Mutating an antibody against a DUF3783 domain-containing protein

A tyrosine set among glutamates on a helix is the landmark of this site on a DUF3783 domain-containing protein from Eubacteriales. The binder is an antibody Fv, numbered sequentially along each chain. All structures here are computer models, and every effect on binding is predicted from them rather than measured.

Target sequence: MERIVLYNVKHSENIIKSASNMRIKSIVLSEDMTSKTLKDVLDSAKDYKSGDDIFYNEAKAGIVIFCNVTDKHMDKLLFELRNGSSKADYKAVQTKTNSQWTITRILAQMERESMEYRRSLSAVRT

Starting binder: VH: QVKLVESGGGVVQPGRSLRLSCEASGFTSNFIQYHWVRQAPGKGLEWVAVIKYDGIKIYYADSVKGRFTISRDNSKNTVFMQMDSLRAEDTAVYYCHRLERYDDIYFSYWGQGTLVTVSS VL: DIQMTQSPSTLSASVGDRVTITCRASQSIDNYLAWYQQKAGKAPKLLIYKASTLQSGVPSRFSGSGSETDFTLTISSLQPDDVATYYCQQRYSDTYTFGQGTKVEIK

In silico complex, binder last:
């Protein structure tokens, strides 16, 4: 079953619609849900329905997590995230390891990876 | 900046086993898949196996299915290939190929290869 | 498995010539085709992905075209640095098969 998990994504309705057109269900997290593990979110949270309230705070980082999404569908959704109106600071794939992590921990890991990437770019300036 | 180093190649008799390792260093991301690709002496490239981004989806070439097992340890940035019931036809340089993506842009990294020779 | 057939097997051309290498898939692969360059004694290098998208750092004399089953790699003006073997690879199915390769030589 293909799903995406969204937290704090700007204009997220557009990416949710794109996913729905490919039969990919969306779980939209509130801030209090970030203390749950990714596994618990996938097991217990309700799928997003049109008209549901969506949390967004521009001072916080956002994330889209691809859960069992096929490579072809992921290509299309990543293209939409780069070129469309929906914006997320981080994109991640569900793994066996990070399924056991809280959403907060996944966000922290993505922040570390982003910092390492930026340092890598600075080191290649010669 | 990503560097891949394969190891574990060598000379073995048919029917024996080898375990290859591919250790990655440099920038890391969540969207990485690893492939093993082999090249027999004087021949073309042959795709052998893949472990996908999730560490769960795994696929093999028919020529090695049931004999080879790919795995990864993300905590050590290492990919393995256990090669059992080796045959003369498995003689090749084995390359570790890391394919990663950043949005819709692909990055490709290759190790320098490790030689496996299967002879009696 | 999807079979990938390259032609020609060997190609000899002069510096400055336009070089064309073809790759045919045994079934439609949409645009999920990659081209690799391999110089003697070296690991392969990705040139083109999704049939026509140049990898960063690849000279603009390289281009790719085609879709479905028929694909072409073109070198608009062959340079000595382009002496190599070229491989196509389908990335449509999860068995990622390569073509047999095309060796490009000068003269």
């Amino acid at each position: 079953m293909e799903r995406i998990v969204l937290y704090n994504v700007k204009h997220s309705e557009n990416i949710i619609k794109s996913a729905s057109n490919m039969r990919i269900k969306s779980i939209v997290l509130s801030e209090d849900m970030t203390s749950k593990t990714l596994k618990d979110v996938l097991d217990s949270a309700k799928d997003y329905k049109s008209g549901d309230d969506i949390f967004y705070n521009e001072a916080k980082a956002g994330i889209v997590i691809f859960c069992n999404v096929t490579d072809k569908h992921m290509d299309k959704l990543l293209f939409e995230l780069r070129n469309g109106s929906s914006k997320a600071d981080y994109k991640a794939v569900q793994t066996k390891t990070n399924s056991q992590w809280t959403i907060t921990r996944i966000l922290a890991q993505m922040e570390r990876e982003s910092m390492e990437y930026r340092r890598s770019l600075s080191a290649v300036r010669t | 900046q990503v560097k891949l180093v394969e190891s574990g190649g060598g000379v073995v008799q048919p029917g024996r086993s080898l375990r290859l390792s591919c250790e990655a260093s440099g920038f890391t991301s969540n969207f990485i898949q690893y492939h093993w690709v082999r090249q027999a002496p004087g021949k073309g490239l042959e795709w052998v196996a893949v472990i996908k981004y999730d560490g769960i989806k795994i696929y093999y070439a028919d020529s090695v299915k049931g004999r080879f097992t790919i795995s990864r340890d993300n905590s050590k940035n290492t990919v393995f290939m256990q090669m059992d019931s080796l045959r003369a036809e498995d003689t090749a340089v084995y390359y570790c190929h890391r394919l990663e993506r950043y949005d819709d842009i692909y990055f490709s990294y290759w190790g320098q290869g490790t030689l496996v020779t299967v002879s009696s | 498995d999807i079979q990938m057939t390259q032609s020609p097997s060997t190609l000899s051309a002069s510096v400055g010539d336009r070089v064309t290498i073809t790759c045919r898939a045994s079934q439609s692969i949409d645009n999920y085709l990659a081209w690799y360059q391999q110089k003697a004694g070296k690991a392969p290098k990705l040139l083109i992905y999704k049939a026509s998208t140049l990898q960063s750092g690849v000279p603009s004399r390289f281009s790719g075209s085609g879709s479905e089953t028929d694909f072409t790699l073109t070198i608009s003006s062959l340079q000595p640095d382009d002496v190599a073997t070229y491989y196509c690879q389908q990335r449509y199915s999860d068995t990622y098969t390569f073509g047999q390769g095309t060796k490009v030589e000068i003269k």

Each mutant is made from the running best, initially the starting binder, and its mutations are kept only if it scores above that design.

1. Problem: What does heavy-chain I105K, in CDR-H3, do? Solution: Predicted affinity stays about level, and the mutation is set aside. Neither isoleucine nor lysine makes steady contact with the target here, so the new charge has no evident partner.

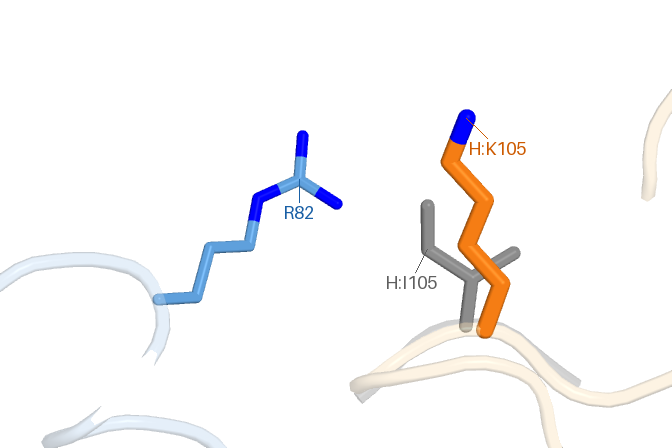
Heavy-chain I105K is shown with target R82, with the old side chain gray, the new one orange and target residues blue, as in all the close-ups. Each close-up shows one of several predicted models, with close polar atoms joined by dashes; the description keeps to bonds found in a majority of the models.

2. Problem: How does heavy-chain Y106T, in the same loop, fare? Solution: It scores about even with the running best. The tyrosine hydrogen-bonds to target D75, while the shorter threonine makes no lasting contact. That bond appears dispensable in this setting.

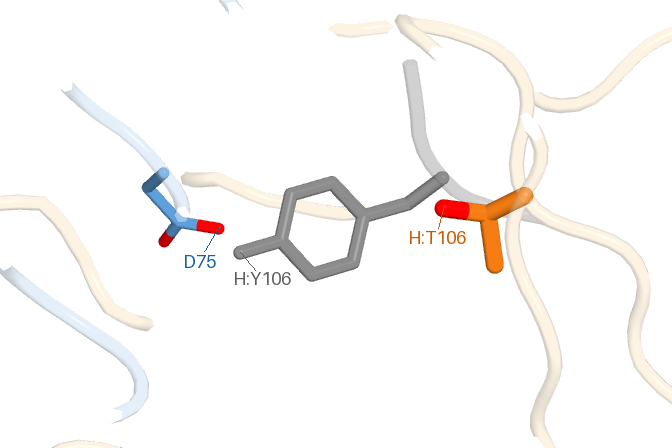
Heavy-chain Y106T is shown with target D75.

3. Problem: What follows from heavy-chain D54S + light-chain Y96G, in CDR-H2 and CDR-L3? Solution: Predicted affinity falls. Heavy-chain position 54 only grazes the target around T95 and K96 with either side chain, and light-chain glycine gives up the tyrosine's faint touch on target D71. Heavy-chain K57 also shifts its hydrogen bond from target N68 to the V69 backbone. These small changes do not clearly explain the decline or single out either mutation.

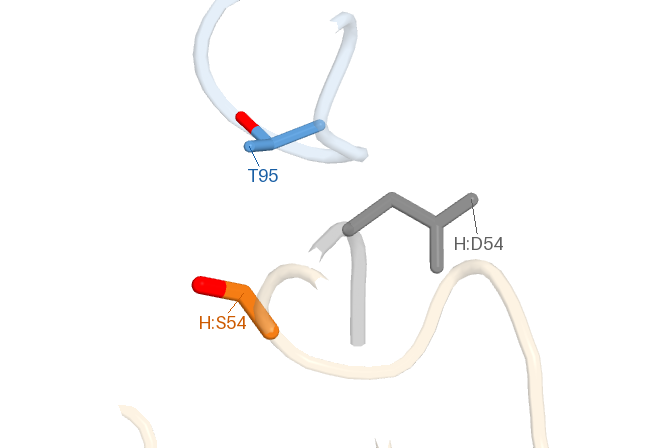
Heavy-chain D54S is shown with target T95, with the old binder overlaid on the new pose.

4. Problem: What is the effect of light-chain Y92R, in CDR-L3? Solution: The mutant is expected to be a weaker binder. The tyrosine lies against target K72 and forms a backbone hydrogen bond to it. Arginine loses both interactions and brings a positive charge near that lysine, a likely source of repulsion. Heavy-chain N30 also loses its bond to the target V93 backbone.

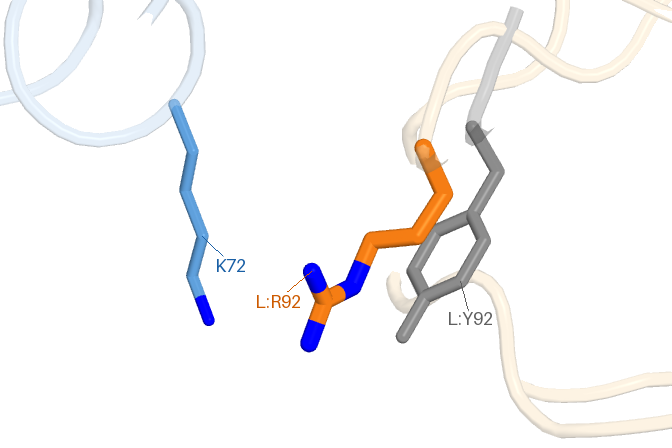
Light-chain Y92R is shown with target K72.

5. Problem: How does heavy-chain K52L + D103T, spanning CDR-H2 and CDR-H3, compare? Solution: It scores below the running best. Heavy-chain K52 forms a salt bridge with target D71, as does heavy-chain D103 with target K91, and neutral replacements cannot keep these pairings. The threonine rests on target R82 and heavy-chain R101 picks up D71, apparently without making up the loss. The cost cannot be divided between the mutations.

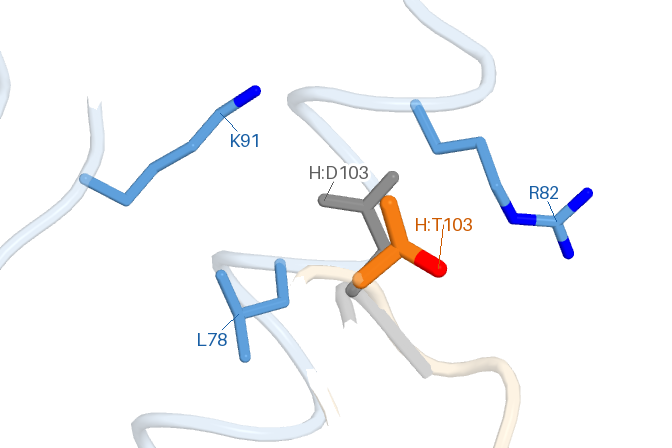
Heavy-chain D103T is shown with target L78, R82 and K91.

6. Problem: What happens with heavy-chain S29Y, in CDR-H1? Solution: Predicted affinity rises, and this mutant becomes the running best. Serine only brushes target E113, whereas tyrosine reaches Y117 on the same helix and packs against it. Heavy-chain F27 also gains contact with E113, and heavy-chain I56 with target K96. The larger side chain probably covers helix surface that serine leaves open.

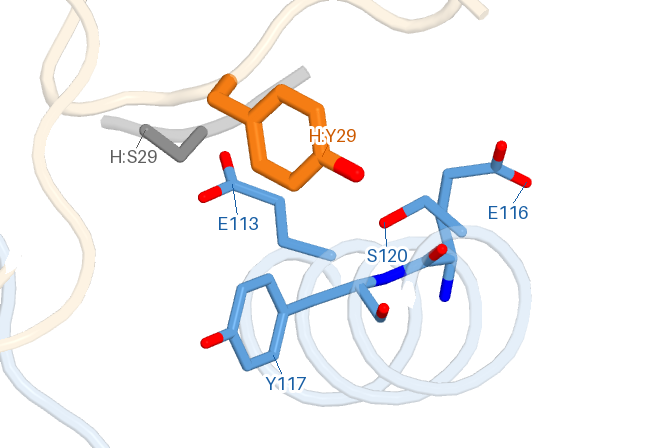
Heavy-chain S29Y is shown with target E113, E116, Y117 and S120.

7. Problem: What comes of heavy-chain K57Q + light-chain Y92E, in CDR-H2 and CDR-L3? Solution: A weaker binder is expected. Glutamine loses the lysine's hydrogen bond to target N68. Glutamate forms a salt bridge with target K72 but gives up the tyrosine's packing and backbone bond. Those may matter more than charge, since arginine loses them too, though the heavy-chain mutation could be responsible here.

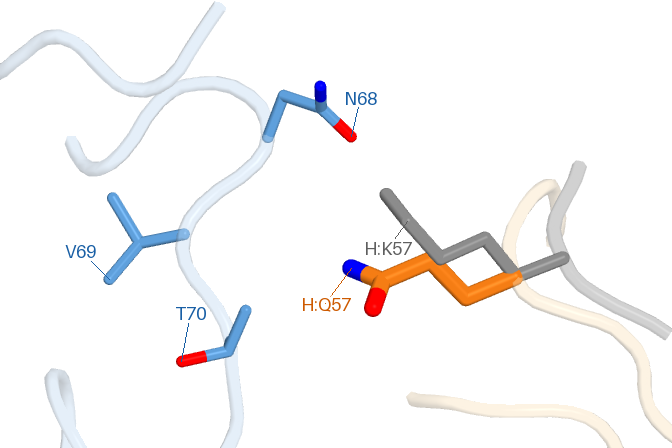
Heavy-chain K57Q is shown with target N68, V69 and T70.

8. Problem: What does heavy-chain I105K do now that S29Y is present? Solution: The mutant scores above the running best and replaces it. In this background the isoleucine packs against target R82, while the lysine only skims target Y117. The contacts do not explain the gain, but the same mutation can evidently fare differently in different backgrounds.

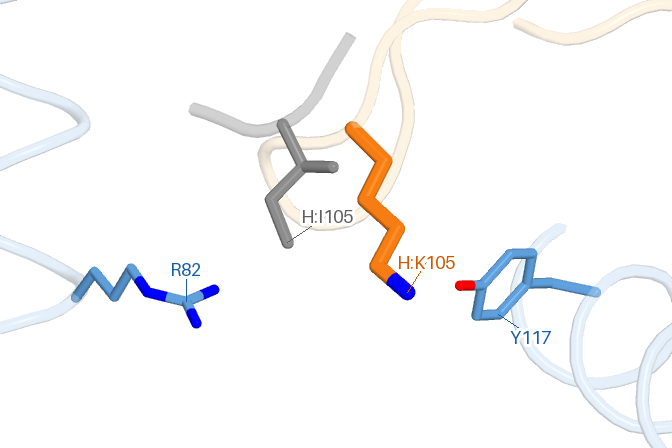
Heavy-chain I105K is shown with target R82 and Y117.

9. Problem: How does heavy-chain Y29H fare? Solution: Predicted affinity falls. In the running best, the tyrosine packs against both target E113 and Y117. Histidine's smaller ring hardly meets E113, and heavy-chain F27 loses its packing there too. Aromatic character alone seems insufficient.

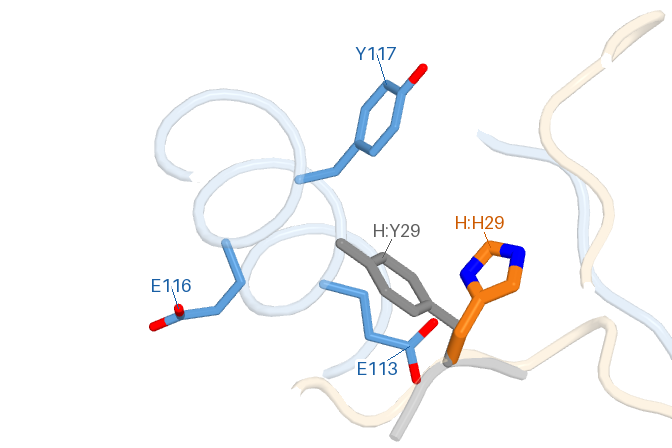
Heavy-chain Y29H is shown with target E113, E116 and Y117.

10. Problem: What about heavy-chain Y29M? Solution: It scores below the running best. The flexible methionine finds no steady contact in place of the tyrosine's. Neighboring heavy-chain N30 also loses its packing on target A92 and its hydrogen bonds to V93 and E113, suggesting that position 29 helps seat the loop.

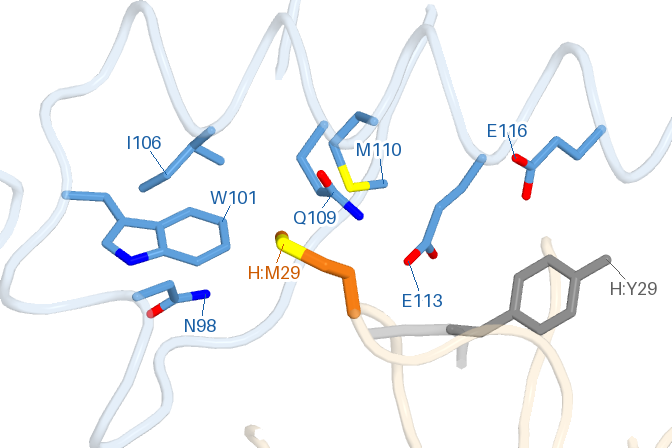
Heavy-chain Y29M is shown with target N98, W101, I106, Q109, M110, E113 and E116.

11. Problem: What does heavy-chain K52Q do? Solution: The mutant is expected to bind more weakly. Glutamine is polar but uncharged, and the salt bridge to target D71 fades to a glancing contact, although heavy-chain Y53 now packs there. Together with the earlier leucine mutant, this suggests that the positive charge matters.

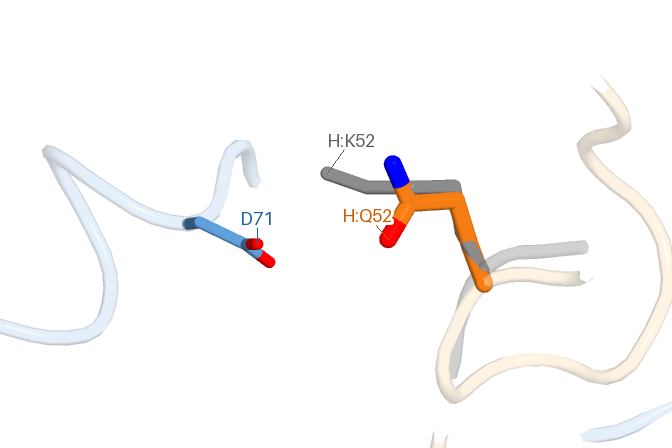
Heavy-chain K52Q is shown with target D71.

12. Problem: What is the result of heavy-chain R101S, in CDR-H3? Solution: Predicted affinity falls sharply. Arginine pairs its charged tip with target D75 and packs against L78, and serine has neither the charge nor the length to do likewise. The mutant cannot be placed reliably on the target, so its contacts are unknown, but the arginine is plausibly an anchor.

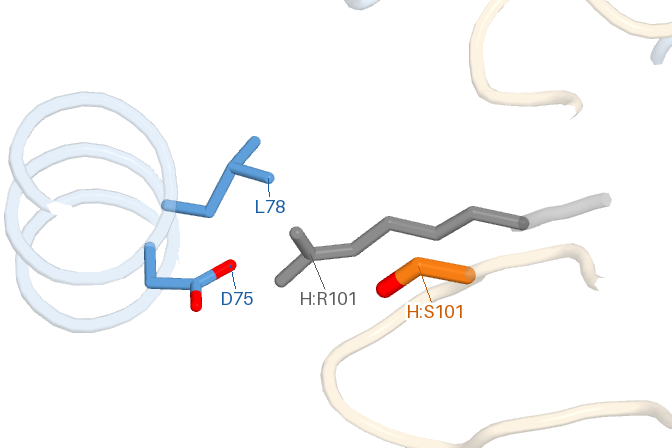
Heavy-chain R101S is shown with target D75 and L78.

13. Problem: How does heavy-chain Y102S, next along the loop, compare? Solution: It scores far below the running best. The tyrosine lies against target E113 and Y117, while serine holds no steady contact. Heavy-chain N30 loses its hydrogen bonds, and heavy-chain D104 its packing on target R82. New bonds to target D71 evidently do not compensate, so the ring probably supports the wider interface.

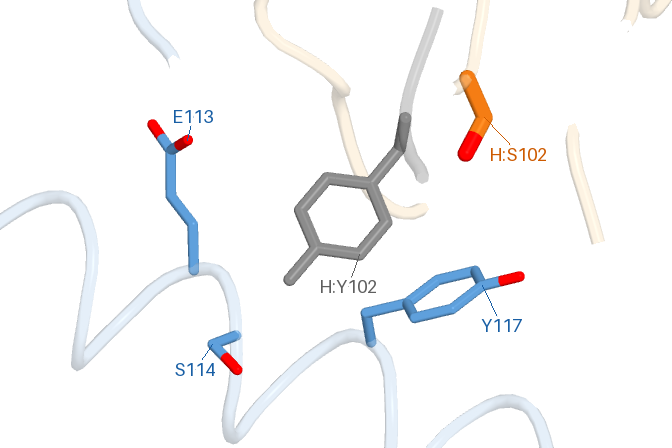
Heavy-chain Y102S is shown with target E113, S114 and Y117.

14. Problem: What follows from heavy-chain Y29T + D54S? Solution: A much weaker binder is expected. Threonine trades the tyrosine's packing on target E113 and Y117 for a faint touch on E113, and heavy-chain F27 and N30 lose contacts with that glutamate. Serine gains packing on target T95, but heavy-chain K57 lets go of target N68. Lost helix contact is a plausible cause, though neither mutation is tested alone.

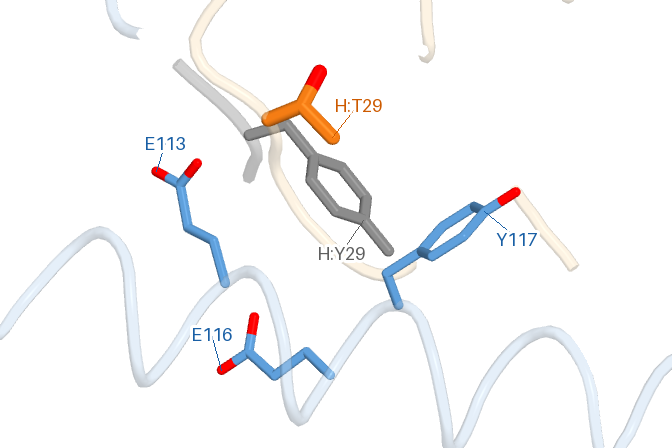
Heavy-chain Y29T is shown with target E113, E116 and Y117.

15. Problem: What is the effect of heavy-chain Y29K? Solution: Predicted affinity is essentially unchanged, so tyrosine stays. Lysine gives up target Y117 but still packs against E113, where its positive charge may help, and heavy-chain N30 gains contact with target M110. Serine, histidine, methionine and threonine all fail to pack on this helix, so that packing may matter more than having a ring.

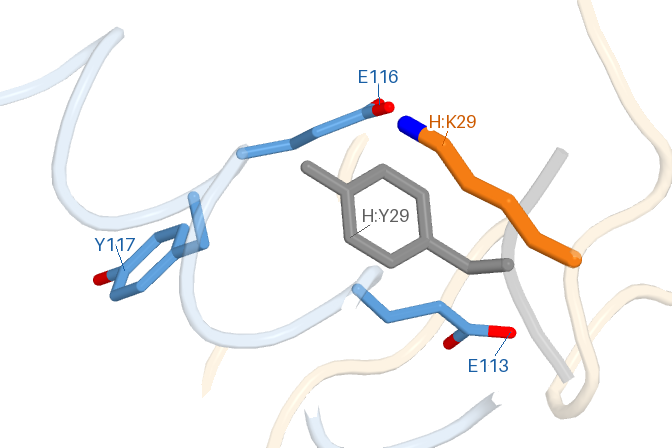
Heavy-chain Y29K is shown with target E113, E116 and Y117.

16. Problem: What does heavy-chain Y53F, in CDR-H2, do? Solution: It scores about level with the running best and is not kept. Both rings pack against target M74 and V93. These partners are nonpolar, which probably explains why the hydroxyl makes little difference.

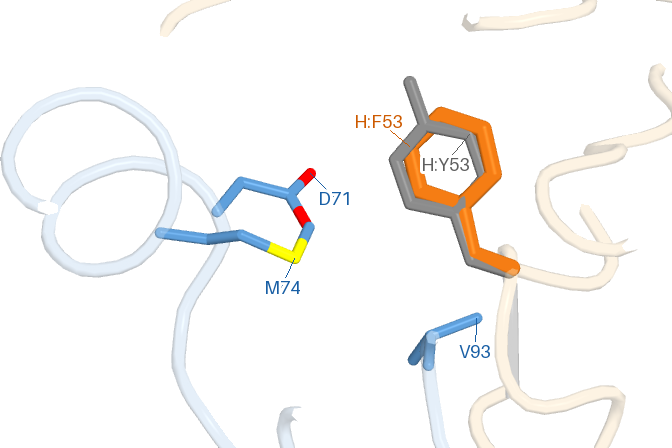
Heavy-chain Y53F is shown with target D71, M74 and V93.

17. Problem: How does heavy-chain F31Y + G55E, in CDR-H1 and CDR-H2, fare? Solution: Predicted affinity rises, and the mutant becomes the running best. Phenylalanine packs among target F66, M74, K91, A92 and V93. Tyrosine keeps the V93 packing and adds a hydrogen bond to target D71. Where glycine scarcely meets target K96, glutamate lies along T95 and K96 and hydrogen-bonds to T97. Heavy-chain Y102 also gains a bond to target S114, though heavy-chain K105 now sits near the like-charged target R82. The added polar contacts may explain the gain, but neither mutation can be credited alone.

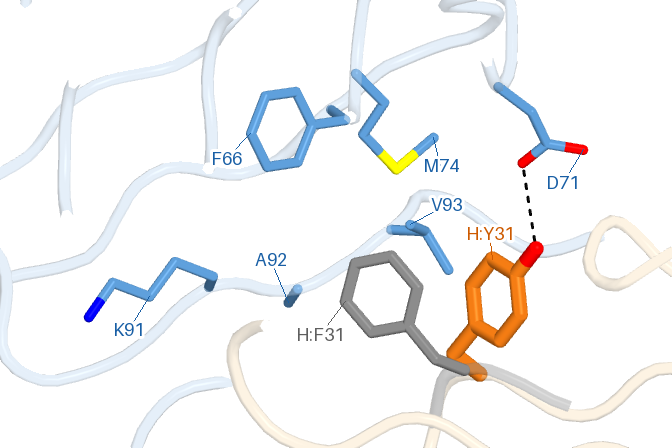
Heavy-chain F31Y is shown with target F66, D71, M74, K91, A92 and V93.

The overall best design carries heavy-chain S29Y + F31Y + G55E + I105K, with the light chain unchanged. It is expected to be a much stronger binder than the start, and its interface is modelled with confidence.

Final binder: VH: QVKLVESGGGVVQPGRSLRLSCEASGFTYNYIQYHWVRQAPGKGLEWVAVIKYDEIKIYYADSVKGRFTISRDNSKNTVFMQMDSLRAEDTAVYYCHRLERYDDKYFSYWGQGTLVTVSS VL: DIQMTQSPSTLSASVGDRVTITCRASQSIDNYLAWYQQKAGKAPKLLIYKASTLQSGVPSRFSGSGSETDFTLTISSLQPDDVATYYCQQRYSDTYTFGQGTKVEIK

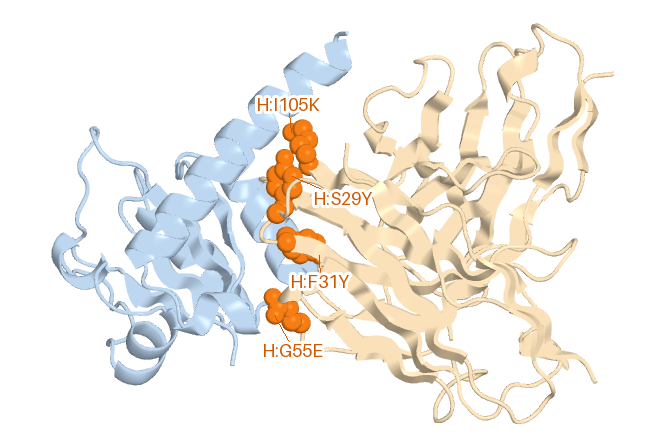
The final complex is shown with the target pale blue, the binder pale orange and the side chains that differ from the start as orange spheres.

On the target helix bearing E113 and Y117, the predictions favor side chains large enough to pack: tyrosine at heavy-chain 102, and tyrosine or lysine at heavy-chain 29. On the helix running from D71 to R82, they favor lysine at heavy-chain 52 opposite D71, tyrosine at light-chain 92 against K72, and arginine at heavy-chain 101. That arginine initially pairs with target D75, and in the final model it packs on M74 and L78 while light-chain K50 takes the salt bridge.

Either tyrosine or phenylalanine at heavy-chain 53 suits target M74 and V93. Heavy-chain Y31 and E55 are favored as a pair, reaching target D71 and T95 to T97. Heavy-chain D103 and D104 complement target K91 and R82, though neither is tested alone, and the benefit of heavy-chain K105 depends on its background.

The predictions argue most strongly against shrinking heavy-chain 101 or 102 to serine. They also disfavor removing the charge at heavy-chain 52, using residues at heavy-chain 29 that lose hold of the helix, and placing arginine beside target K72.